# Reshaping an antibody against a heavy metal-associated domain

An aspartate near the end of a helix, with another right beside it, marks this site on a heavy metal-associated domain-containing protein from Microbacterium. The binder is an antibody Fv. All structures and binding outcomes here are computed predictions, not measurements.

Target: MTALRTQRRPNEAMKVEAMKGEAMNEQSYAVEGMTCAHCAGAVDREVRRIEGVADVRVDVAAGIVTVSSASAIADADVVAAVDDAGYTVVSGR

Starting Fv: VH: QVQLKESGPGLVAPSQSLSITCTVSGFSLTEYHVNWIRQPPGKGLEWLGMIRRLGSSEYNSALKSRLSITKDNSKSQVFLKMNSLQTDDTARYYCARLTPHDGGPGGLDYWGQGTLVTVSA VL: DIQMTQTTSSLSASLGDRVTISCRASHDIGNYLNWYQQKPDGTLKLLIYYASSLESGVPSRFSGSGSGTDYSLTISNLEQEDVATYFCQQNNSYPWTFGGGTKLEIK

Predicted complex (target, then binder):
């Protein structure tokens, strides 16, 4: 199995595995009440506090929060985090 | 004039259950989270848990198996129930309002006066 | 669980003094750190939230500072009404936890 060390396929497979593990899950939620950049900051901070969250994107104009993680994040945890920021999830995923 | 007031049994026997009611005024339970905190006599403060404005609860993991926090928004009441009391559950029990701040839960800005619960045979 | 340590359990100072109460977290708490005052009659009041933000109605002689794991409450121009026990509390991670308290007395 020394071919893994000498072939580009083994290195590419390791890169694909790492990229897959880091960015494969994205979950989006419609959030009511986000009307400004301040709103985006509050939601971003609270959602990032959930264990396992790698990245958060907030689209204020669309009212959409997107959560990136290696493993799926429970919808209830996102609902609670958005609530803790002072806003309300109205639909998810 | 935001106010919270705890009402509890005072004296409870070991192995029994505790029920405490927090009655709030000056704000809506649909707009703020409410937390429970206790303080054994002469000791520090211990967070027990909270109920969120939207109805989910969070519990201190050390006590989770015997705690229940619920509310009735229309009566402006929050309820703490704790099962299987022991003498080391003797404490003053407080409810407190949580105010959010930019980027997360804020501090406990209004507290009740607390109610003493003594667990004694 | 995040442990909050206030190594000074009791502090004695004179009127007009500047005192500093320290609080240390076992893990980085990202400035999710609050300070409370408990008067001798048991009543509790929020002083500082998010490490350094002064709660409305709290005198400006109170201030909070710090980051990461190390935080402080400073009281300038100490007054008789400041006789109390002071608690830090983290709200970064569940369960939320308090320091053991620092009792401030006027000598």
């Amino acid at each position: 199995m020394t071919a893994l060390r000498t072939q580009r396929r083994p290195n590419e497979a390791m890169k694909v595995e790492a990229m897959k593990g880091e960015a494969m899950n994205e979950q989006s939620y419609a959030v009511e009440g986000m009307t400004c950049a301040h709103c985006a900051g509050a939601v971003d901070r609270e959602v990032r506090r959930i264990e396992g969250v790698a990245d958060v994107r907030v689209d204020v104009a669309a009212g959409i929060v997107t959560v990136s993680s290696a493993s799926a994040i429970a919808d209830a945890d996102v609902v609670a985090a958005v609530d803790d920021a002072g806003y309300t999830v109205v639909s998810g995923r | 004039q935001v106010q919270l007031k705890e009402s509890g049994p005072g004296l409870v026997a070991p192995s029994q259950s505790l029920s405490i009611t927090c009655t709030v005024s000056g704000f809506s339970l649909t707009e703020y989270h409410v937390n429970w905190i206790r303080q054994p006599p002469g000791k520090g403060l211990e967070w027990l848990g909270m109920i969120r404005r939207l109805g989910s609860s969070e519990y201190n993991s050390a006590l989770k198996s015997r705690l229940s926090i619920t509310k009735d928004n229309s009566k402006s009441q929050v309820f703490l129930k704790m099962n299987s009391l022991q003498t080391d559950d003797t404490a003053r029990y407080y409810c407190a309002r949580l105010t959010p701040h930019d980027g997360g839960p804020g501090g406990l800005d209004y507290w009740g006066q607390g109610t003493l619960v003594t667990v004694s045979a | 669980d995040i442990q909050m340590t206030q190594t000074t359990s009791s502090l004695s100072a004179s009127l007009g003094d500047r005192v500093t109460i320290s609080c240390r977290a076992s893990h980085d708490i990202g400035n999710y750190l609050n300070w409370y005052q408990q008067k001798p009659d048991g009543t509790l009041k929020l002083l500082i939230y998010y490490a350094s933000s002064l709660e409305s109605g709290v005198p400006s002689r109170f201030s909070g500072s710090g980051s990461g794991t190390d935080y402080s409450l400073t009281i300038s121009n100490l007054e008789q009404e400041d006789v109390a026990t002071y608690f830090c509390q983290q709200n970064n991670s569940y369960p939320w936890t308090f320091g053991g308290g620092t009792k401030l007395e006027i000598k």

Numbering is sequential along each chain. Binder residues are marked heavy or light, and all others belong to the target.

At the start, heavy Arg52 and heavy Arg53 form salt bridges with target Asp84 and Asp83, respectively, while heavy His33 hydrogen-bonds to Asp84.

## The aspartate pair and the basic rim

If heavy p.Leu54Tyr, heavy p.Gly103Gln and light p.Asn92Ile are introduced, the predicted verdict for binding is impairment. Originally, heavy Leu54 in CDR-H2 rests against Asp83, heavy Gly103 grazes Ala42, and the light Asn92 backbone bonds to Arg49. The candidate has no reliable placement, so contacts cannot explain the loss.

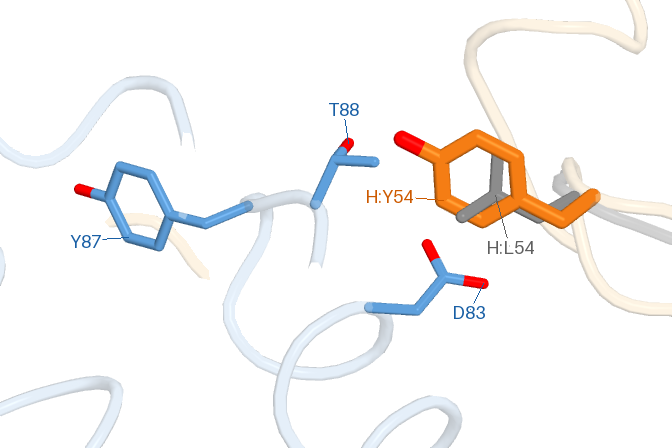
Heavy p.Leu54Tyr overlaid near Asp83, Tyr87 and Thr88, with the old side chain gray, the new orange and target residues blue. Only one of the repeated predictions is pictured each time, with dashes for its possible hydrogen bonds; the text goes by what most predictions agree on, which may be fewer bonds.

If heavy p.Arg52Ile, p.Arg53Trp and p.Gly103Gln are made, the binder is expected to bind worse. It docks only uncertainly, plausibly because hydrophobic side chains cannot replace the arginines' salt bridges to the aspartate pair.

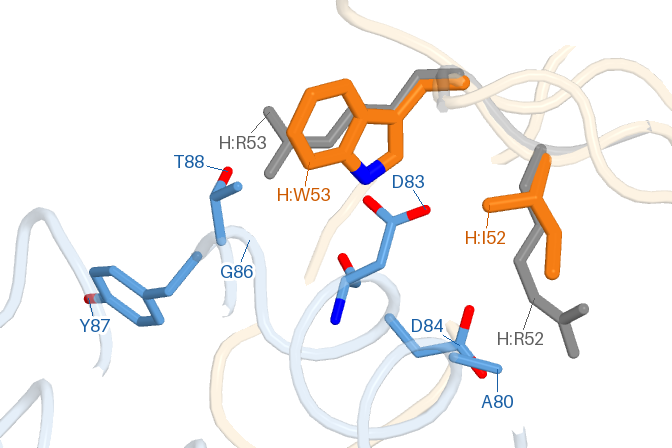
Heavy p.Arg53Trp and p.Arg52Ile overlaid near target Ala80, Asp83 and Asp84.

Heavy p.Pro100Arg with light p.Asn92Asp is predicted to leave the binder binding more tightly. Where proline had no lasting contact, heavy Arg100 in CDR-H3 forms a salt bridge with Asp83, bonds to its backbone and lies against Gly86. Light Asp92 keeps the backbone bond to Arg49 and adds a salt bridge to Arg45. Both substitutions supply a complementary charge, so either may help. This candidate becomes the running best.

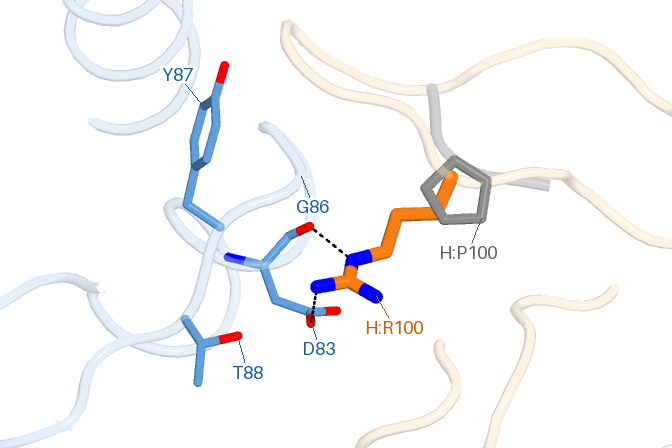
Heavy p.Pro100Arg beside target Asp83, Gly86 and Tyr87.

With heavy p.Leu54Trp, light p.Asp92Tyr and light p.Ser93Gln, the computed verdict is severe impairment. No dependable pose emerges. Tyrosine removes the charge that paired with Arg45, and tryptophan may crowd Asp83 where leucine fitted.

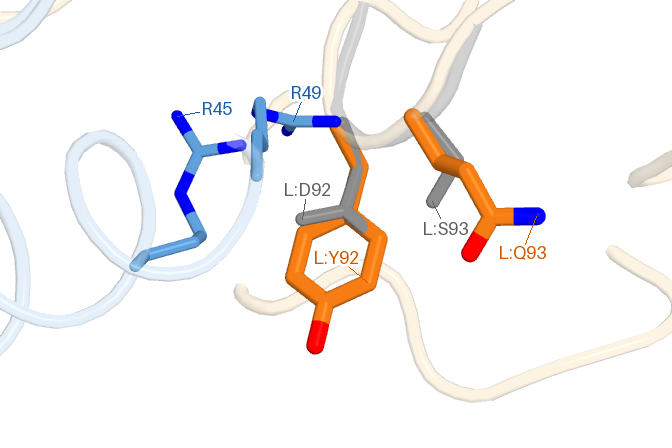
Light p.Asp92Tyr and p.Ser93Gln overlaid near target Arg45 and Arg49.

If light p.Asn91Tyr is made in CDR-L3, the binder is expected to bind worse. A glancing contact with Arg45 becomes a backbone hydrogen bond, but heavy Arg100 and heavy Gly103 lose bonds to the backbones of Asp83 and Ala85. Although other contacts form, the disturbance to CDR-H3 seems to outweigh them.

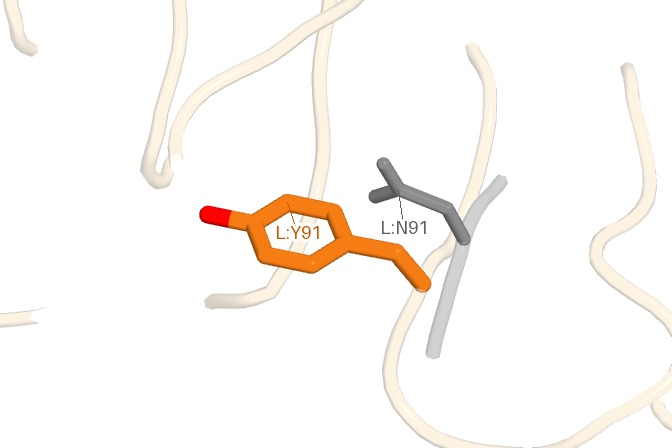
Light p.Asn91Tyr, with no target residue near enough to draw.

## CDR-H3 along target Ala85 and His38

Heavy p.Arg52Pro, p.Gly103Ser and p.Gly104Tyr are predicted to leave binding far weaker. In the running best, both glycines bond backbone to backbone with Ala85, an approach that side chains may hinder. Proline also removes the charge facing Asp84, and the candidate finds no convincing placement.

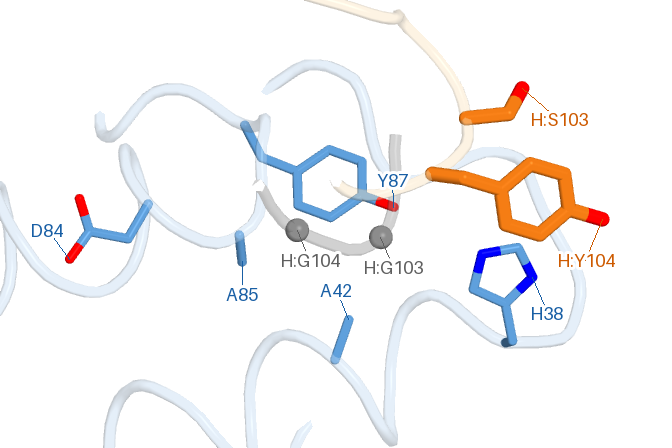
Heavy p.Gly103Ser and p.Gly104Tyr overlaid near target His38, Ala85 and Tyr87.

If heavy p.Pro105Arg is introduced, the predicted verdict is improvement. Proline only brushes Arg45, Glu46 and Asp84, whereas arginine lies against His38 and hydrogen-bonds to it. Its length and polar tip probably give it this reach. Heavy Arg53 also settles against Asp83. The substitution joins the running best.

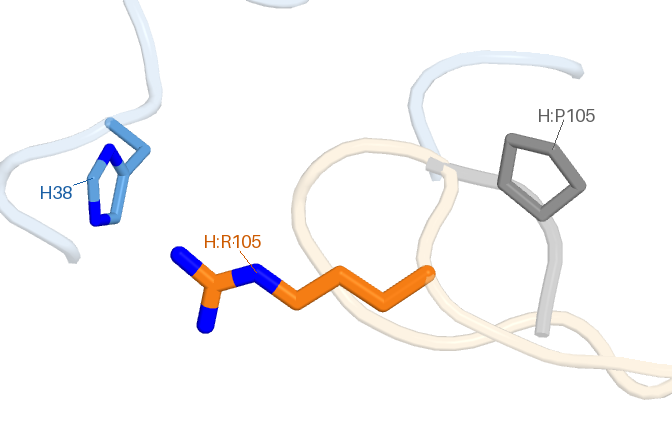
Heavy p.Pro105Arg beside target His38.

If heavy p.Arg100Thr, heavy p.Gly103Tyr and light p.Tyr32Asp are made, the binder is expected to bind much worse. They remove the arginine paired with Asp83, a glycine lying along Ala85, and the CDR-L1 ring resting on Arg45. The resulting pose is uncertain, and the effects cannot be separated.

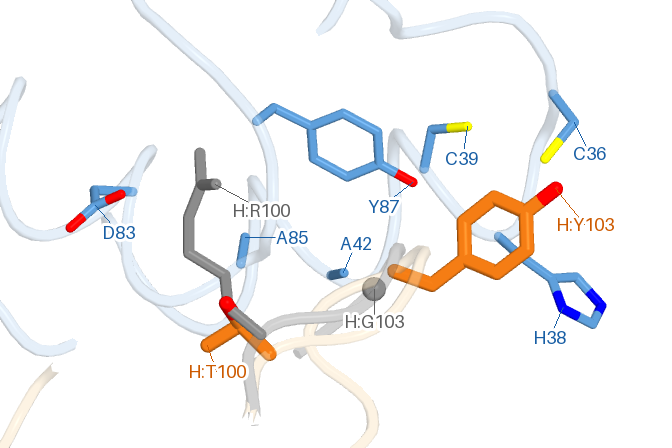
Heavy p.Gly103Tyr and p.Arg100Thr with target His38, Asp83, Ala85 and Tyr87.

Heavy p.Arg105Pro, heavy p.Gly106Leu and light p.Asp92Asn leave the modelled binder binding less tightly. The two reversions give up their hold on His38 and the salt bridge to Arg45, while leucine merely skims Asp84. The pose shifts, and heavy Arg100 loses its salt bridge too.

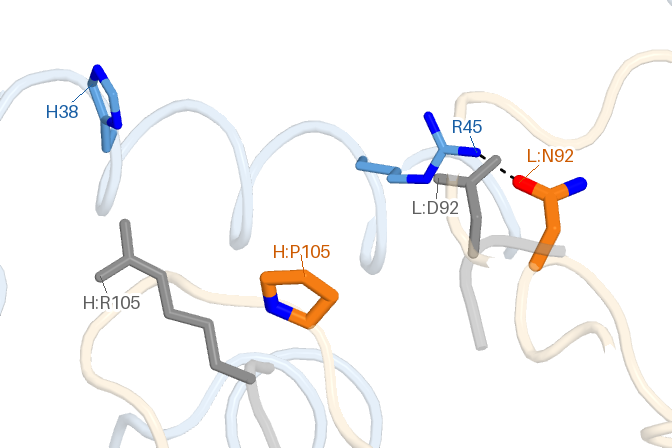
Light p.Asp92Asn and heavy p.Arg105Pro with target His38 and Arg45.

For heavy p.Gly104Glu alone, the computed verdict is impairment. This position's backbone bond to Ala85 disappears, and heavy Arg105 leaves His38 for Glu46, close to the like charge of Arg49. Glycine probably permits a loop shape that glutamate disfavors.

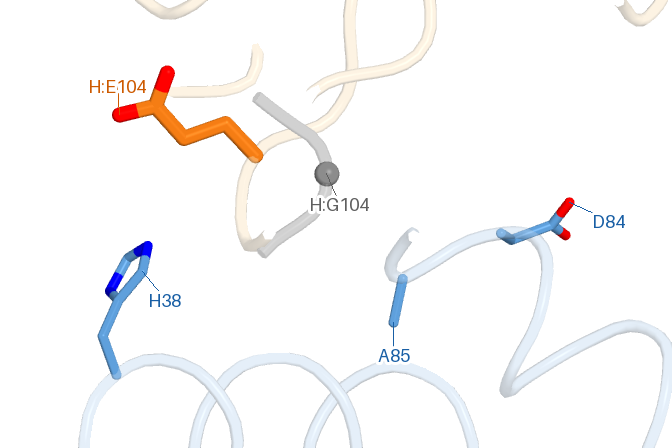
Heavy p.Gly104Glu with target His38, Asp84 and Ala85.

## CDR-L3 and the interface margins

If light p.Glu55Gln, p.Ser93Asp and p.Tyr94Arg are made, the binder is expected to bind better. Light Asp93 turns a faint contact with Arg49 into a salt bridge. Light Arg94 lies against Arg49 as tyrosine did, but also pairs with Glu46 and Asp84, which presumably offsets the repulsion. Heavy Glu58 now pairs with Arg49 as well, though it nears the negative Asp84. Light Gln55 makes no lasting contact. All three substitutions enter the running best.

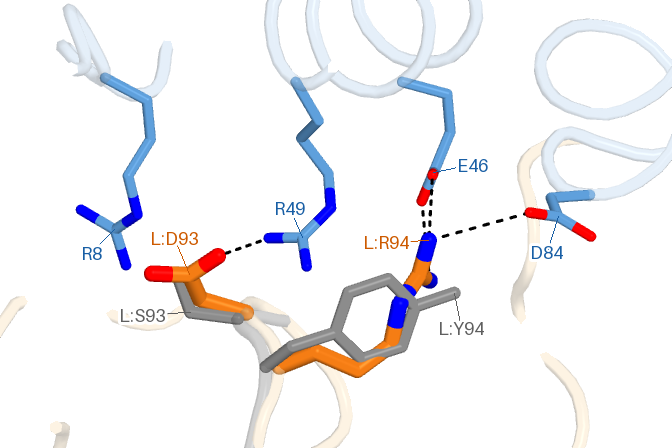
Light p.Tyr94Arg and p.Ser93Asp with target Glu46, Arg49 and Asp84.

Heavy p.Ser57Thr and p.His101Leu are predicted to leave binding about as tight. Heavy position 57 stays unengaged, and leucine, like histidine, only grazes Ala85 and Gly86. Neither substitution is kept.

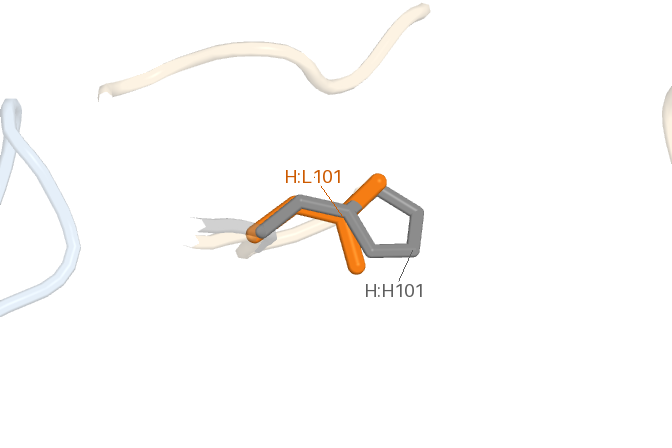
Heavy p.His101Leu, with no target residue near enough to draw.

If light p.Asn31Ser is introduced, the predicted verdict is essentially no change. Neither side chain steadily engages the target from this CDR-L1 position, and the running best stands.

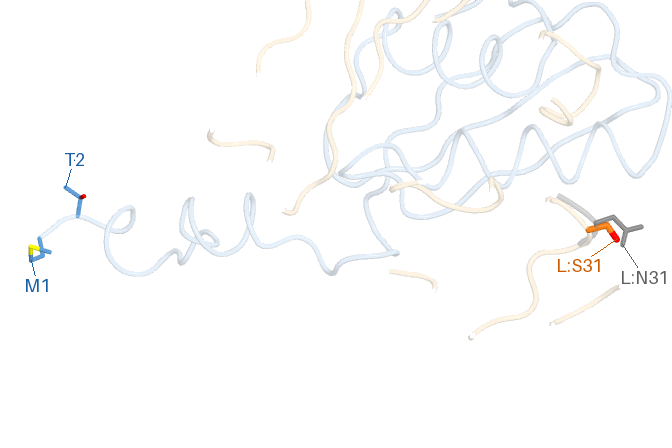
Light p.Asn31Ser with target Met1 and Thr2.

## The charged network across both chains

If heavy p.Leu54Ile, heavy p.Gly103Phe and light p.Arg94Phe are made, the binder is expected to bind far worse. Packing grows: heavy Ile54 reaches Val79 and Ala80, and heavy Phe103 nestles among Cys36, His38, Cys39, Ala42 and Tyr87. However, the salt bridges of light Arg94 and heavy Glu58 vanish, suggesting that added packing does not make up for charge pairing here.

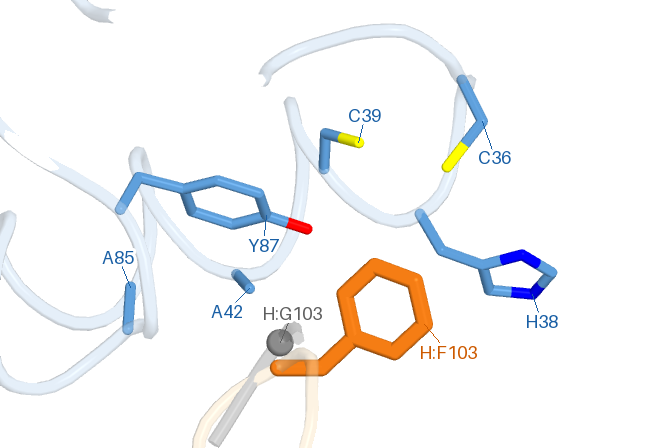
Heavy p.Gly103Phe among target Cys36, His38, Cys39 and Tyr87.

Heavy p.Arg52Ile, heavy p.Arg53Tyr and light p.Tyr32Gln leave the modelled binder binding less tightly. It adopts a different pose, perhaps for want of the CDR-H2 salt bridges. Heavy Ile52 meets Asp75 and Ala76, heavy Tyr53 meets Met1 and Val79, and light position 32 trades His38 and Arg45 for Arg5.

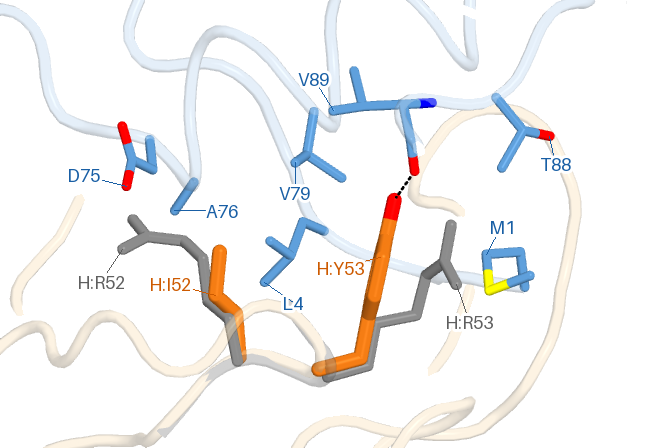
Heavy p.Arg53Tyr and p.Arg52Ile with target Met1, Asp75, Ala76 and Val79 in the new pose.

With heavy p.Arg52Asn, light p.Asp93Asn and light p.Arg94Ala, the computed verdict is severe impairment. Neutral residues replace the charges that paired with Asp84, Arg49 and Glu46, which may be why no credible complex forms.

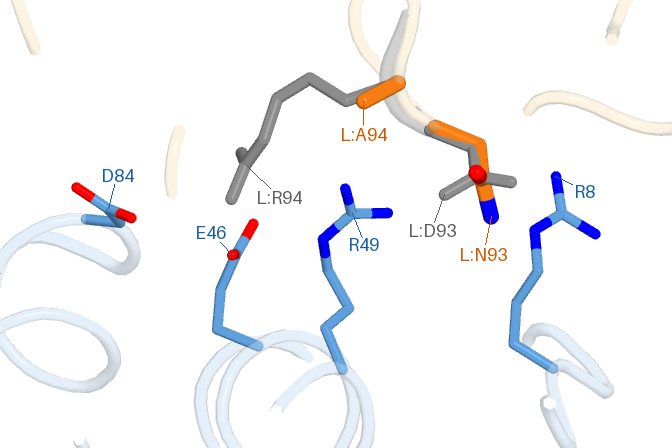
Light p.Arg94Ala and p.Asp93Asn overlaid near target Glu46, Arg49 and Asp84.

If heavy p.His33Phe, p.Glu58Arg and p.Arg100Pro are made, the binder is expected to bind much worse. Its placement is unresolved, but chemistry suggests reasons: phenylalanine cannot keep the hydrogen bond to Asp84, arginine would repel Arg49, and proline cannot pair with Asp83.

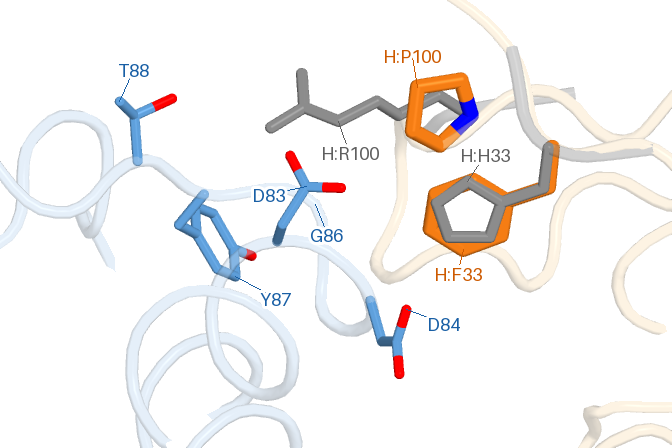
Heavy p.Arg100Pro and p.His33Phe overlaid near target Asp83, Asp84 and Gly86.

Heavy p.Arg52Tyr with light p.Asp92Leu is predicted to leave binding far weaker. In the running best, heavy Arg52 pairs with Asp84, and light Asp92 with Arg8 and Arg45. Losing these charges on both chains may explain why no clear pose remains.

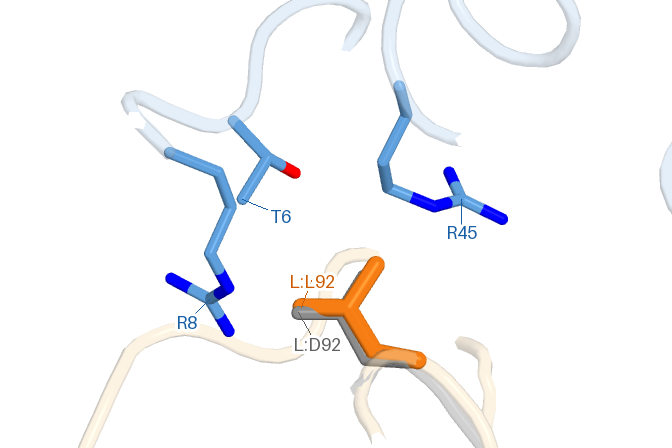
Light p.Asp92Leu overlaid near target Thr6, Arg8 and Arg45.

## The whole interface

The overall best carries heavy p.Pro100Arg and p.Pro105Arg, with light p.Glu55Gln, p.Asn92Asp, p.Ser93Asp and p.Tyr94Arg. It is predicted to bind far better than the start, through a confidently modelled interface.

Final Fv: VH: QVQLKESGPGLVAPSQSLSITCTVSGFSLTEYHVNWIRQPPGKGLEWLGMIRRLGSSEYNSALKSRLSITKDNSKSQVFLKMNSLQTDDTARYYCARLTRHDGGRGGLDYWGQGTLVTVSA VL: DIQMTQTTSSLSASLGDRVTISCRASHDIGNYLNWYQQKPDGTLKLLIYYASSLQSGVPSRFSGSGSGTDYSLTISNLEQEDVATYFCQQNDDRPWTFGGGTKLEIK

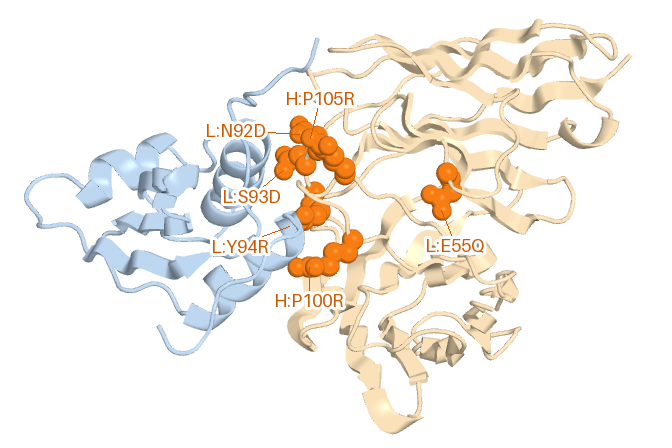
The final complex, with the target pale blue, the binder pale orange and substituted side chains as orange spheres.

The predictions favor a binder that answers each charged patch with its opposite. Target Asp83 suits arginines at heavy 53 and 100, with heavy Leu54 alongside. Asp84 suits heavy Arg52, heavy His33 and light Arg94, which also reaches Glu46. The target's Arg8, Arg45 and Arg49 call for carboxylates at light 92, light 93 and heavy 58. His38 favors heavy Arg105, the only gain traced to a single substitution, and also contacts light Tyr32. Glycines at heavy 103 and 104 lay the loop backbone against Ala85.

The predictions disfavor glutamate at heavy 104 and tyrosine at light 91, each tested alone. On the less direct evidence of combined substitutions, they also argue against enlarging heavy Gly103 or exchanging salt-bridging side chains for neutral or hydrophobic ones, even when the candidate gains packing elsewhere.